# Reading an antibody interface with a Serratia ANR family regulator, mutation by mutation

The target was an ANR family transcriptional regulator from Serratia marcescens, possibly a single domain of it: MTTTNGVDKTAEALAAAMFAPGSSRERHRLLSTQAAQLERNGQYDAAMRTWMQAANQALYDVERHWCESRAQWCEQCLQRQG

The starting binder was an antibody Fv with heavy and light variable domains: VH: EVQLVESGGGLMRPGGSLKLSCAASGFTFSDYAMSWVRQTPEKRLEWVAYINDGGGVKYYADTEKGRFTISRDNAKNTLYLQLSSLKIEDTAMYYCVRWKGLLYGIDYWGQGTSVTVSS VL: DIKMTQSPSSMYASLGERVTFTCKASQDIYNFLSWFQQRPGKSPKTLIYRASRLLDGVPSRFSGSGSGQDYSLTISSLEYEDMGVYFCLQTWDRPWTFGGGTKLELK

Modelled complex:
């Protein structure tokens, strides 16, 4: 990878392949980012559901478990509202 | 053993009001969200309302449009459903149900109480 | 609203047979799917939550499977007490909606 005037086409090509539109990996990344934003905004119902969508796209058990744990946290926050 | 016992149903005319109760026992009532679900004479099941553990979050099916109010009294282990402006279409068996959690679903059903609305 | 479709409305089976019920959602519901049994004259009883998780005390002959829009409940070997109507429920998005049910009758 170069940080000067060159464009690193190899790193860009690898990222594009990994996160190609419609890939499970890209869907997981977008959903996780969205869920985290919703959670930070206190929109716990939407965050909980979006974390579960992200869990559904996870390729690895640890990623799925993390998303499910965040969803469970959001559920608890939602139950405490009011 | 988890028990949910509904009461307060009856025969009503259109436009009337009725308050259903559900007595809970065998679990820590204040730890669980609750709902009302009804079963029509055609045997279709319809979710009616949801209330969270503490009562601060409530959801309603659109068809009720402000006619029904869910509430709870955690000190009395009792769930309520206030039915107002009753219509013939509200005729059903009304069930009290407990949620395992929103991530999981409904785990226990009550015995049901019958509401009949006819002119 | 998410529509839940169960078909057929009734089916016939003999004791000891393997029986499979199906439930189709009008969109992905991400395994937020429950199955209930209603025996004649009784209130519904929960069998399965989260598509495949058996509620404690439910006989192991019941199992659930599926994902996305398509879900199934299976009884591995039918017993007399399994007569009744089987309903599915999606709890993914409000309003939460039930299928129309499938009645199981013994031959």
């Amino acid at each position: 990878m170069t940080t000067t005037n060159g464009v690193d086409k190899t790193a860009e090509a690898l990222a594009a392949a990994m996160f190609a539109p419609g890939s499970s990996r890209e869907r997981h990344r977008l959903l996780s980012t969205q869920a985290a934003q919703l959670e930070r905004n206190g929109q716990y119902d939407a965050a909980m559901r979006t974390w579960m969508q992200a869990a559904n796209q996870a390729l690895y058990d640890v990623e799925r478990h993390w998303c499910e744990s965040r969803a469970q946290w959001c559920e608890q926050c939602l139950q405490r509202q009011g | 053993e988890v028990q949910l016992v509904e009461s307060g149903g009856g025969l009503m005319r259109p436009g009337g009001s009725l308050k259903l109760s559900c007595a809970a026992s065998g679990f820590t009532f204040s730890d669980y969200a609750m709902s009302w679900v009804r079963q029509t004479p055609e045997k279709r099941l319809e979710w009616v309302a949801y209330i969270n553990d503490g009562g601060g979050v409530k959801y309603y099916a659109d068809t009720e449009k402000g006619r029904f109010t869910i509430s709870r009294d955690n000190a009395k282990n009792t769930l309520y459903l206030q039915l107002s402006s009753l219509k013939i279409e509200d005729t059903a068996m009304y069930y009290c149900v407990r949620w395992k959690g929103l991530l999981y679903g409904i785990d226990y059903w009550g015995q049901g109480t019958s509401v009949t609305v006819s002119s | 609203d998410i529509k839940m479709t169960q078909s057929p409305s009734s089916m016939y089976a003999s004791l000891g047979e393997r029986v499979t019920f199906t439930c189709k959602a009008s969109q992905d519901i991400y395994n937020f799917l429950s199955w209930f049994q209603q025996r004649p004259g009784k209130s519904p009883k929960t069998l399965i939550y989260r598509a495949s998780r058996l509620l404690d005390g439910v006989p192991s002959r019941f199992s659930g499977s599926g994902s996305g829009q398509d879900y199934s409940l299976t009884i591995s070997s039918l017993e007399y007490e399994d007569m009744g109507v089987y309903f599915c429920l999606q709890t993914w998005d409000r309003p939460w909606t039930f299928g129309g049910g499938t009645k199981l009758e013994l031959k």

The site was mostly helical and ran into the target's C-terminal tail. Heavy CDR-H3 lay against target Met48, Met52, Ala71, Gln72 and Glu75, while CDR-H2 reached Gln79 and Gln81. The light chain covered target Asp45, Arg49, Met52, Gln53 and Asn56.

Nothing was measured in a lab, so every structure and effect below is a computational prediction. Residues are numbered sequentially along each chain, and "the template" means the best design at the time.

## 1. Heavy N52Q

Heavy N52Q, in CDR-H2, was predicted to be deleterious. Asn52 had hydrogen bonded to the backbone of target Gln79 and Gln81. The longer glutamine bonded to Leu78 and Gln79 instead and packed on Gln79, while heavy Val57 lost contact with Gln81. The same amide on a longer arm apparently held the tail less well, and the template kept Asn52.

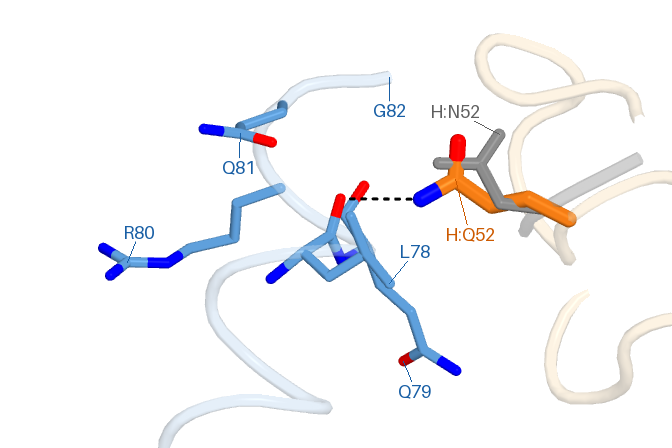
Heavy N52Q beside target Leu78 through Gly82, with the old side chain gray, the new one orange and target residues blue. Only one of the repeated predictions is pictured each time, with dashes for its possible hydrogen bonds; the discussion ignores those that don't recur across predictions.

## 2. Heavy L102Y

Heavy L102Y, in CDR-H3, gave a large predicted loss. Leu102 had rested against target Met48 and Glu75, with its backbone hydrogen bonded to Glu75. The tyrosine variant could not be placed on the target with confidence, so crowding by the ring was only a plausible guess. Leucine stayed.

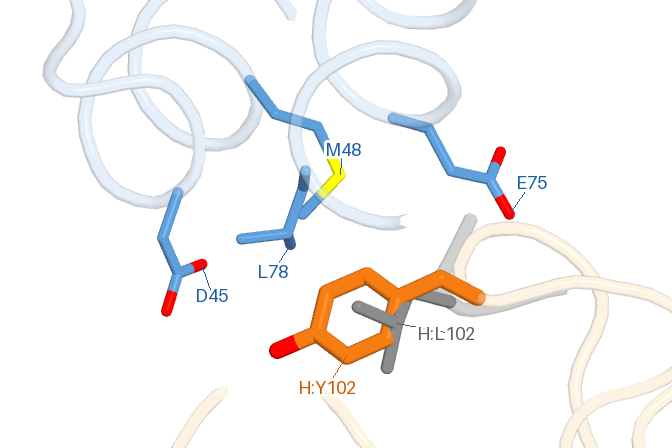
Heavy L102Y with target Asp45, Met48, Glu75 and Leu78.

## 3. Heavy Y50W

Heavy Y50W, in CDR-H2, was expected to enhance affinity greatly. Tyr50 had made no consistent contact, whereas tryptophan reached target Leu78. Heavy Leu102 also gained contact with Leu78, heavy Asn52 packed on target Gln79, and heavy Asp53 hydrogen bonded to Gln79. The broader ring probably buried a hydrophobic side chain that the binder had left uncovered. This variant became the template.

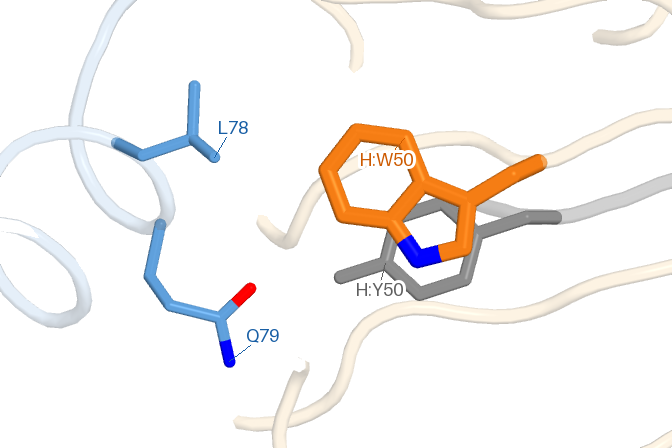
Heavy Y50W with target Leu78 and Gln79.

## 4. Light F32N

Light F32N, in CDR-L1, was predicted to be strongly deleterious. Phe32 had lain against target Met52, a favorable pairing of an aromatic ring with a sulfur-containing side chain. No reliable binding pose emerged with asparagine, which was likely too small and polar to cover the methionine. The mutation was dropped.

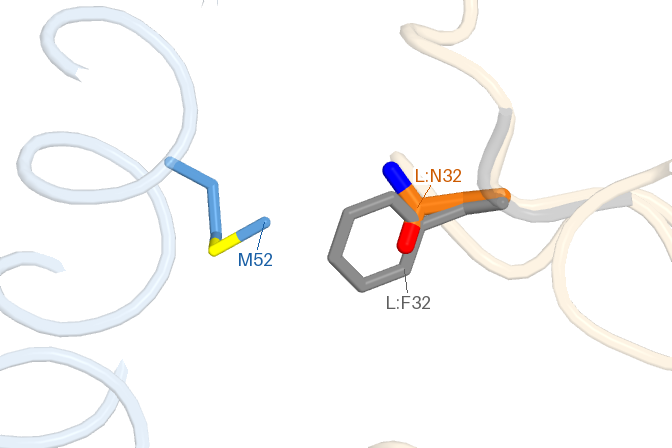
Light F32N, overlaid on the earlier design's pose, with target Met52.

## 5. Heavy Y104D

Heavy Y104D, in CDR-H3, was expected to hurt badly. Tyr104 had only grazed target Gln72 and Glu75, yet the aspartate variant had no dependable pose. Such faint contacts did not explain a loss this large, and the template retained tyrosine.

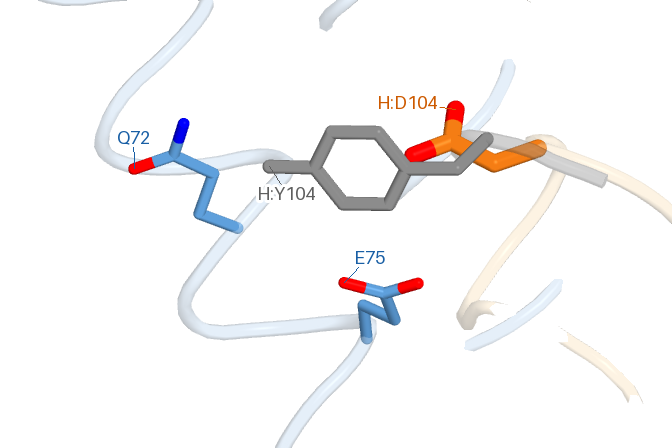
Heavy Y104D, overlaid on the earlier design's pose, with target Gln72 and Glu75.

## 6. Light L55V

Light L55V, in CDR-L2, was a predicted gain. Neither leucine nor valine made steady contact with the target, and elsewhere a hydrogen bond from heavy Asp53 to target Gln79 disappeared. The contacts offered no reason for the improvement, so any benefit was presumably indirect. Val55 joined Trp50 in the template.

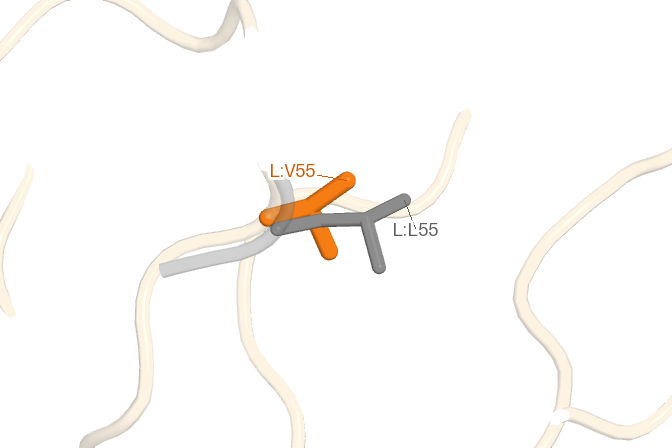
Light L55V, with no target residue near enough to be drawn.

## 7. Heavy L102N

Heavy L102N was expected to reduce affinity sharply. Asparagine preserved both the contact with target Met48 and the backbone hydrogen bond to Glu75, but the surroundings shifted. Heavy Trp50 and Asn52 lost their hold on target Leu78, and heavy Asp53 moved from Gln79 to Arg80. New contacts, including a salt bridge from light Arg50 to target Glu68, did not compensate.

Together with round 2, this suggested that the position needed both leucine's size and its nonpolar surface. Leu102 remained.

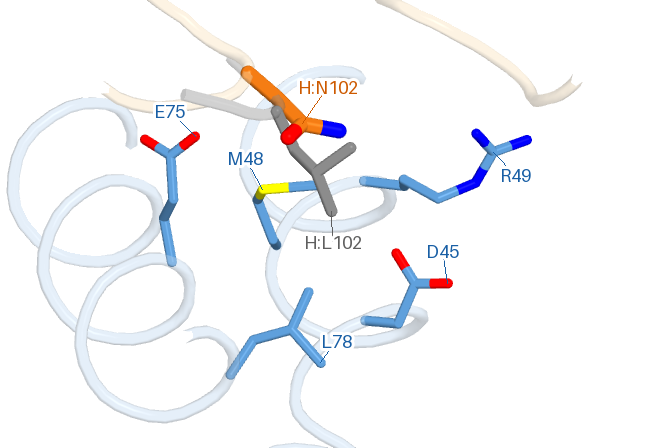
Heavy L102N with target Asp45, Met48, Arg49, Glu75 and Leu78.

## 8. Heavy D53I

Heavy D53I, in CDR-H2, was predicted to be beneficial. Asp53 had packed on target Gln79 and shared a backbone-to-backbone hydrogen bond with it. Isoleucine still packed there and still bonded to Gln79 through its own backbone. With so little change in contacts, one possible explanation was that a nonpolar side chain cost less to bury against the glutamine than a carboxylate did. Ile53 was carried forward.

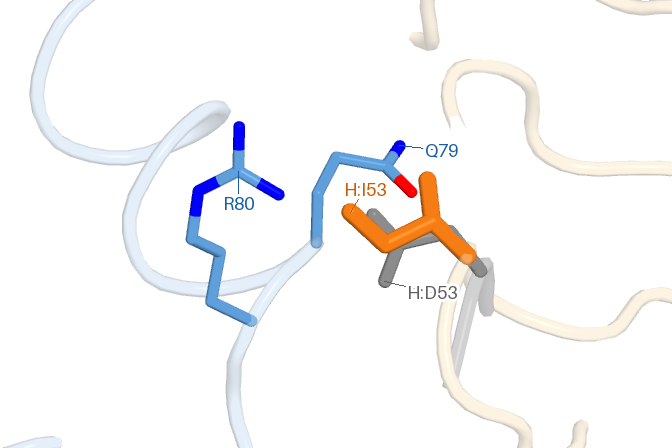
Heavy D53I with target Gln79 and Arg80.

## 9. Light F32Y

Light F32Y produced a large predicted loss. Tyrosine still touched target Met52, but heavy Leu103 lost Met52 and Ala71, and heavy Ile53 lost its hydrogen bond to target Gln79. Light Arg94 also came close to the like-charged target Arg49. The added hydroxyl seemed enough to disturb the fit. As in round 4, a more polar residue fared poorly here, so Phe32 was kept.

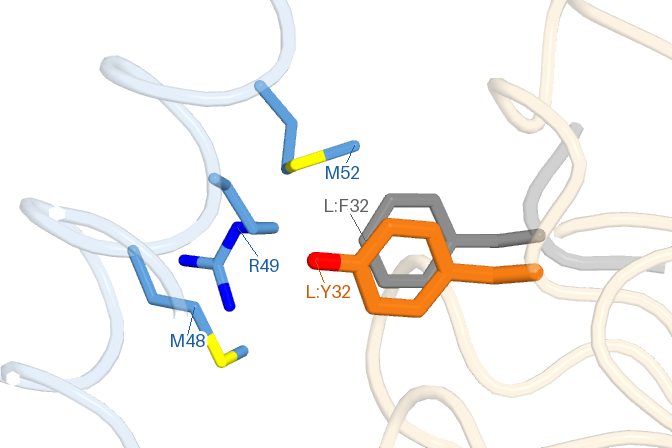
Light F32Y with target Met48, Arg49 and Met52.

## 10. Light Y30Q

Light Y30Q, in CDR-L1, was predicted to be neutral. Tyr30 had hydrogen bonded to target Gln53 and packed on both Gln53 and Asn56. Glutamine kept the Gln53 packing and bonded to Asn56 instead, while the heavy chain picked up hydrogen bonds to target Gln72 and Gln79. This polar patch appeared to accept either arrangement, and the template was unchanged.

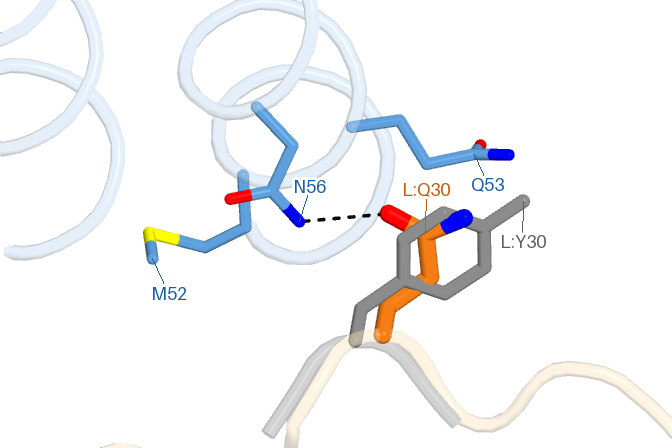
Light Y30Q with target Met52, Gln53 and Asn56.

## 11. Heavy Y104E

Heavy Y104E was expected to make no real difference. Tyrosine's glancing contact with target Gln72 vanished, and glutamate found no steady partner. Neither the missing ring nor the negative charge alone could therefore readily explain round 5. Aspartate may have suited the loop less well, although the two rounds also used different templates. Tyr104 stayed.

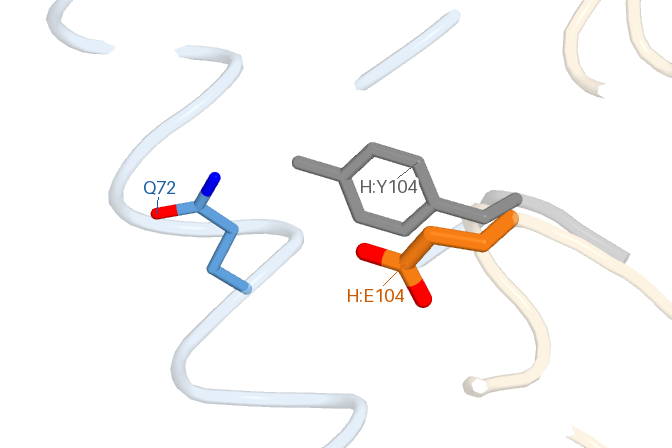
Heavy Y104E with target Gln72.

## 12. Heavy L103I

Heavy L103I, in CDR-H3, brought neither a predicted gain nor a loss. Leu103 had nestled among target Met48, Met52, Ala71, Gln72 and Glu75. Isoleucine kept Met48, Ala71 and Gln72, gave up Met52, and traded packing on Glu75 for a backbone hydrogen bond. An aliphatic residue of equal size seemed to fill the space adequately, but it did not displace leucine.

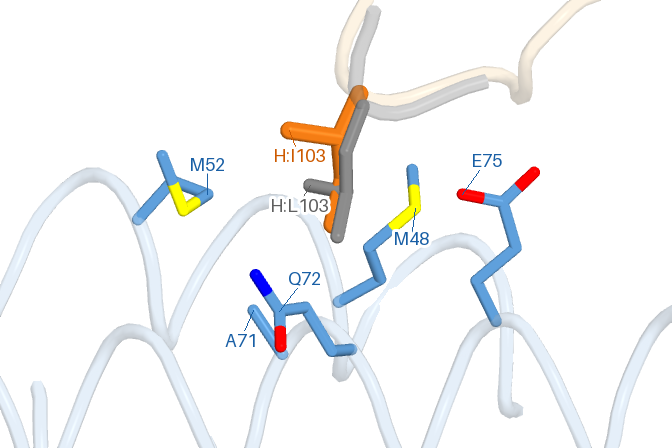
Heavy L103I with target Met48, Met52, Ala71, Gln72 and Glu75.

## 13. Heavy L103F

Heavy L103F was expected to hurt. The ring touched target Met52, Glu68 and Gln72 but lost Met48, Ala71 and Glu75, as though too bulky to sit where leucine had. Heavy Tyr59 lost its hydrogen bond to target Asp45, and the backbones of light Thr91 and Trp92 lost theirs to target Arg49. Gains elsewhere, such as a bond from heavy Trp99 to target Glu75, were not enough, and the mutation was discarded.

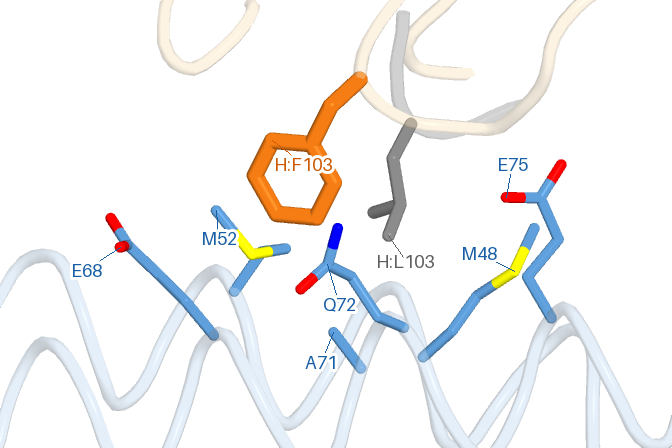
Heavy L103F with target Met48, Met52, Glu68, Ala71, Gln72 and Glu75.

## 14. Light Y30F

Light Y30F left predicted affinity about where it was. Phenylalanine still packed on target Gln53, but without the hydrogen bond or the Asn56 contact. As round 10 had also suggested, tyrosine's hydroxyl was apparently dispensable. The template kept Tyr30.

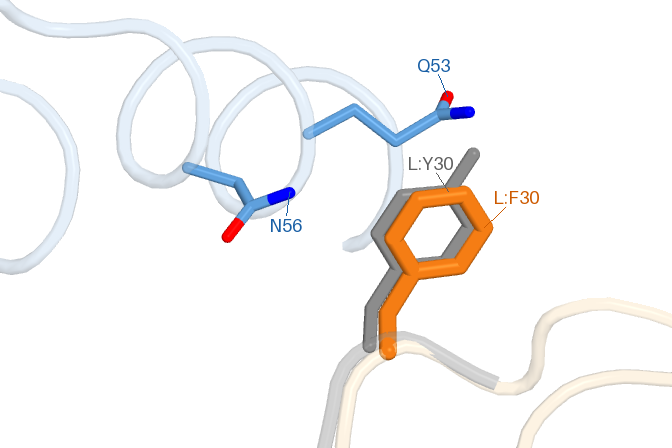
Light Y30F with target Gln53 and Asn56.

## 15. Heavy Y59N

Heavy Y59N, in CDR-H2, was predicted to be highly deleterious. Tyr59 had both packed on and hydrogen bonded to target Asp45, and asparagine made no lasting contact, probably for lack of reach. Heavy Leu103 also lost target Met48 and Ala71, heavy Ile53 lost its bond to target Gln79, and light Arg94 drew near target Arg49. Tyr59 appeared to steady the wider interface and was retained.

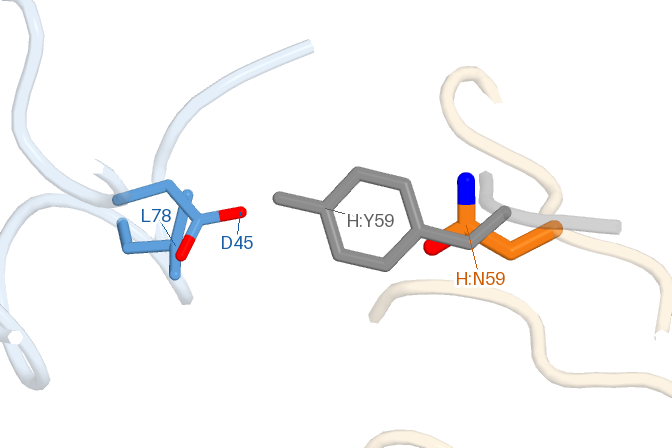
Heavy Y59N with target Asp45 and Leu78.

## 16. Heavy N52V

Heavy N52V was expected to reduce affinity. In this template, Asn52 hydrogen bonded to the backbone of target Leu78, Gln79 and Gln81. Valine, with no polar side-chain atoms, kept only the packing on Gln79. Heavy Trp50 lost Leu78 too, and a new bond from heavy Tyr104 to target Gln72 did not offset this. With round 1, the result pointed to a need for an amide of just this length, so Asn52 stayed.

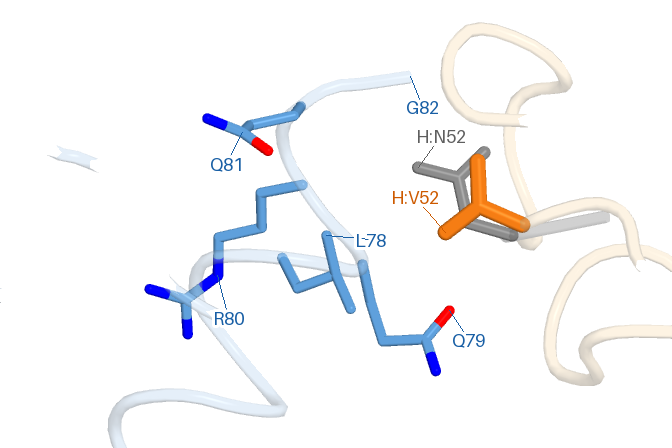
Heavy N52V with target Leu78 through Gly82.

## 17. Heavy G101L

Heavy G101L, in CDR-H3, had a neutral predicted effect. Glycine had barely brushed target Glu75, while leucine packed against it. There was evidently room for a side chain, but nonpolar contact with this charged residue seemed to add little. It was not adopted.

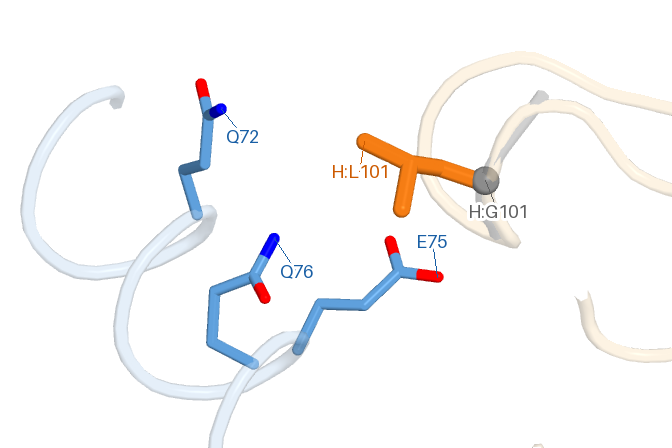
Heavy G101L with target Gln72, Glu75 and Gln76.

## 18. Heavy G101N

Heavy G101N was expected neither to help nor to hurt. Asparagine also turned glycine's faint touch into packing on target Glu75, without forming a hydrogen bond. The position seemed indifferent to both side chains tried, and Gly101 remained.

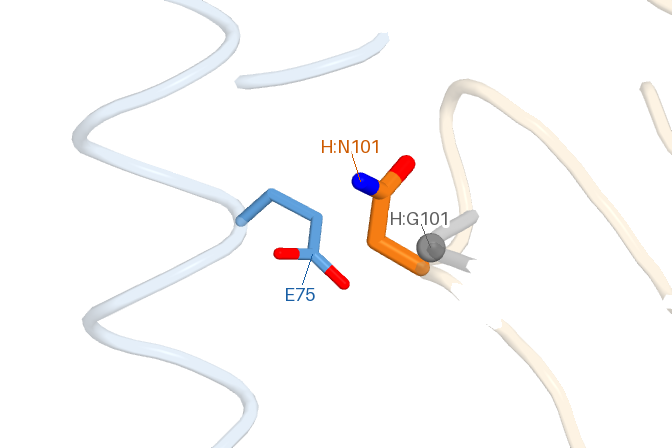
Heavy G101N with target Glu75.

## The best design

The best design was the template from round 8, carrying heavy Y50W, heavy D53I and light L55V. It was predicted to be far better than the start, with a confidently modelled interface.

Its sequence was: VH: EVQLVESGGGLMRPGGSLKLSCAASGFTFSDYAMSWVRQTPEKRLEWVAWINIGGGVKYYADTEKGRFTISRDNAKNTLYLQLSSLKIEDTAMYYCVRWKGLLYGIDYWGQGTSVTVSS VL: DIKMTQSPSSMYASLGERVTFTCKASQDIYNFLSWFQQRPGKSPKTLIYRASRLVDGVPSRFSGSGSGQDYSLTISSLEYEDMGVYFCLQTWDRPWTFGGGTKLELK

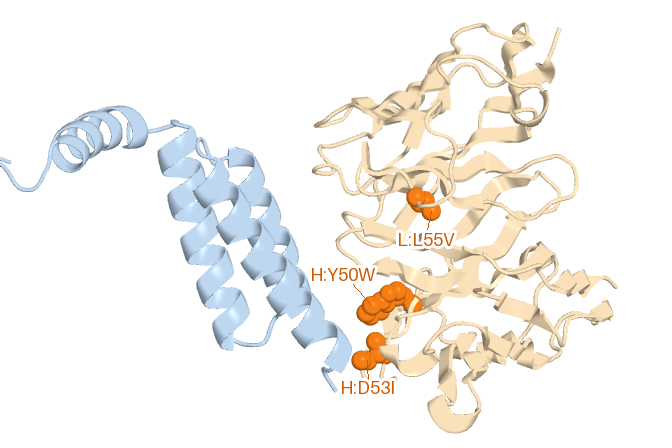
The final complex, with the target pale blue, the binder pale orange and the side chains that differ from the start as orange spheres.

## What this target wants from a binder

The predictions favored closely fitted nonpolar side chains around target Met48, Met52 and Leu78. That meant leucine at heavy 102, leucine or isoleucine at heavy 103, phenylalanine at light 32 and tryptophan at heavy 50. Isoleucine was preferred to aspartate at heavy 53, beside target Gln79, and valine at light 55 helped for no visible reason.

They also favored polar groups with the right reach: heavy Asn52 for the backbone of the target's tail, and heavy Tyr59 for target Asp45. In the final model, light Arg94 formed a salt bridge with Asp45, and the backbones of light Thr91 and Trp92 bonded to target Arg49, though none of those three was mutated.

Light 30 and heavy 101 tolerated the changes tried, without predicted benefit. The predictions argued against aromatic rings at heavy 102 or 103, polar groups at heavy 102 or light 32, a longer or nonpolar side chain at heavy 52, a short one at heavy 59, and aspartate at heavy 104.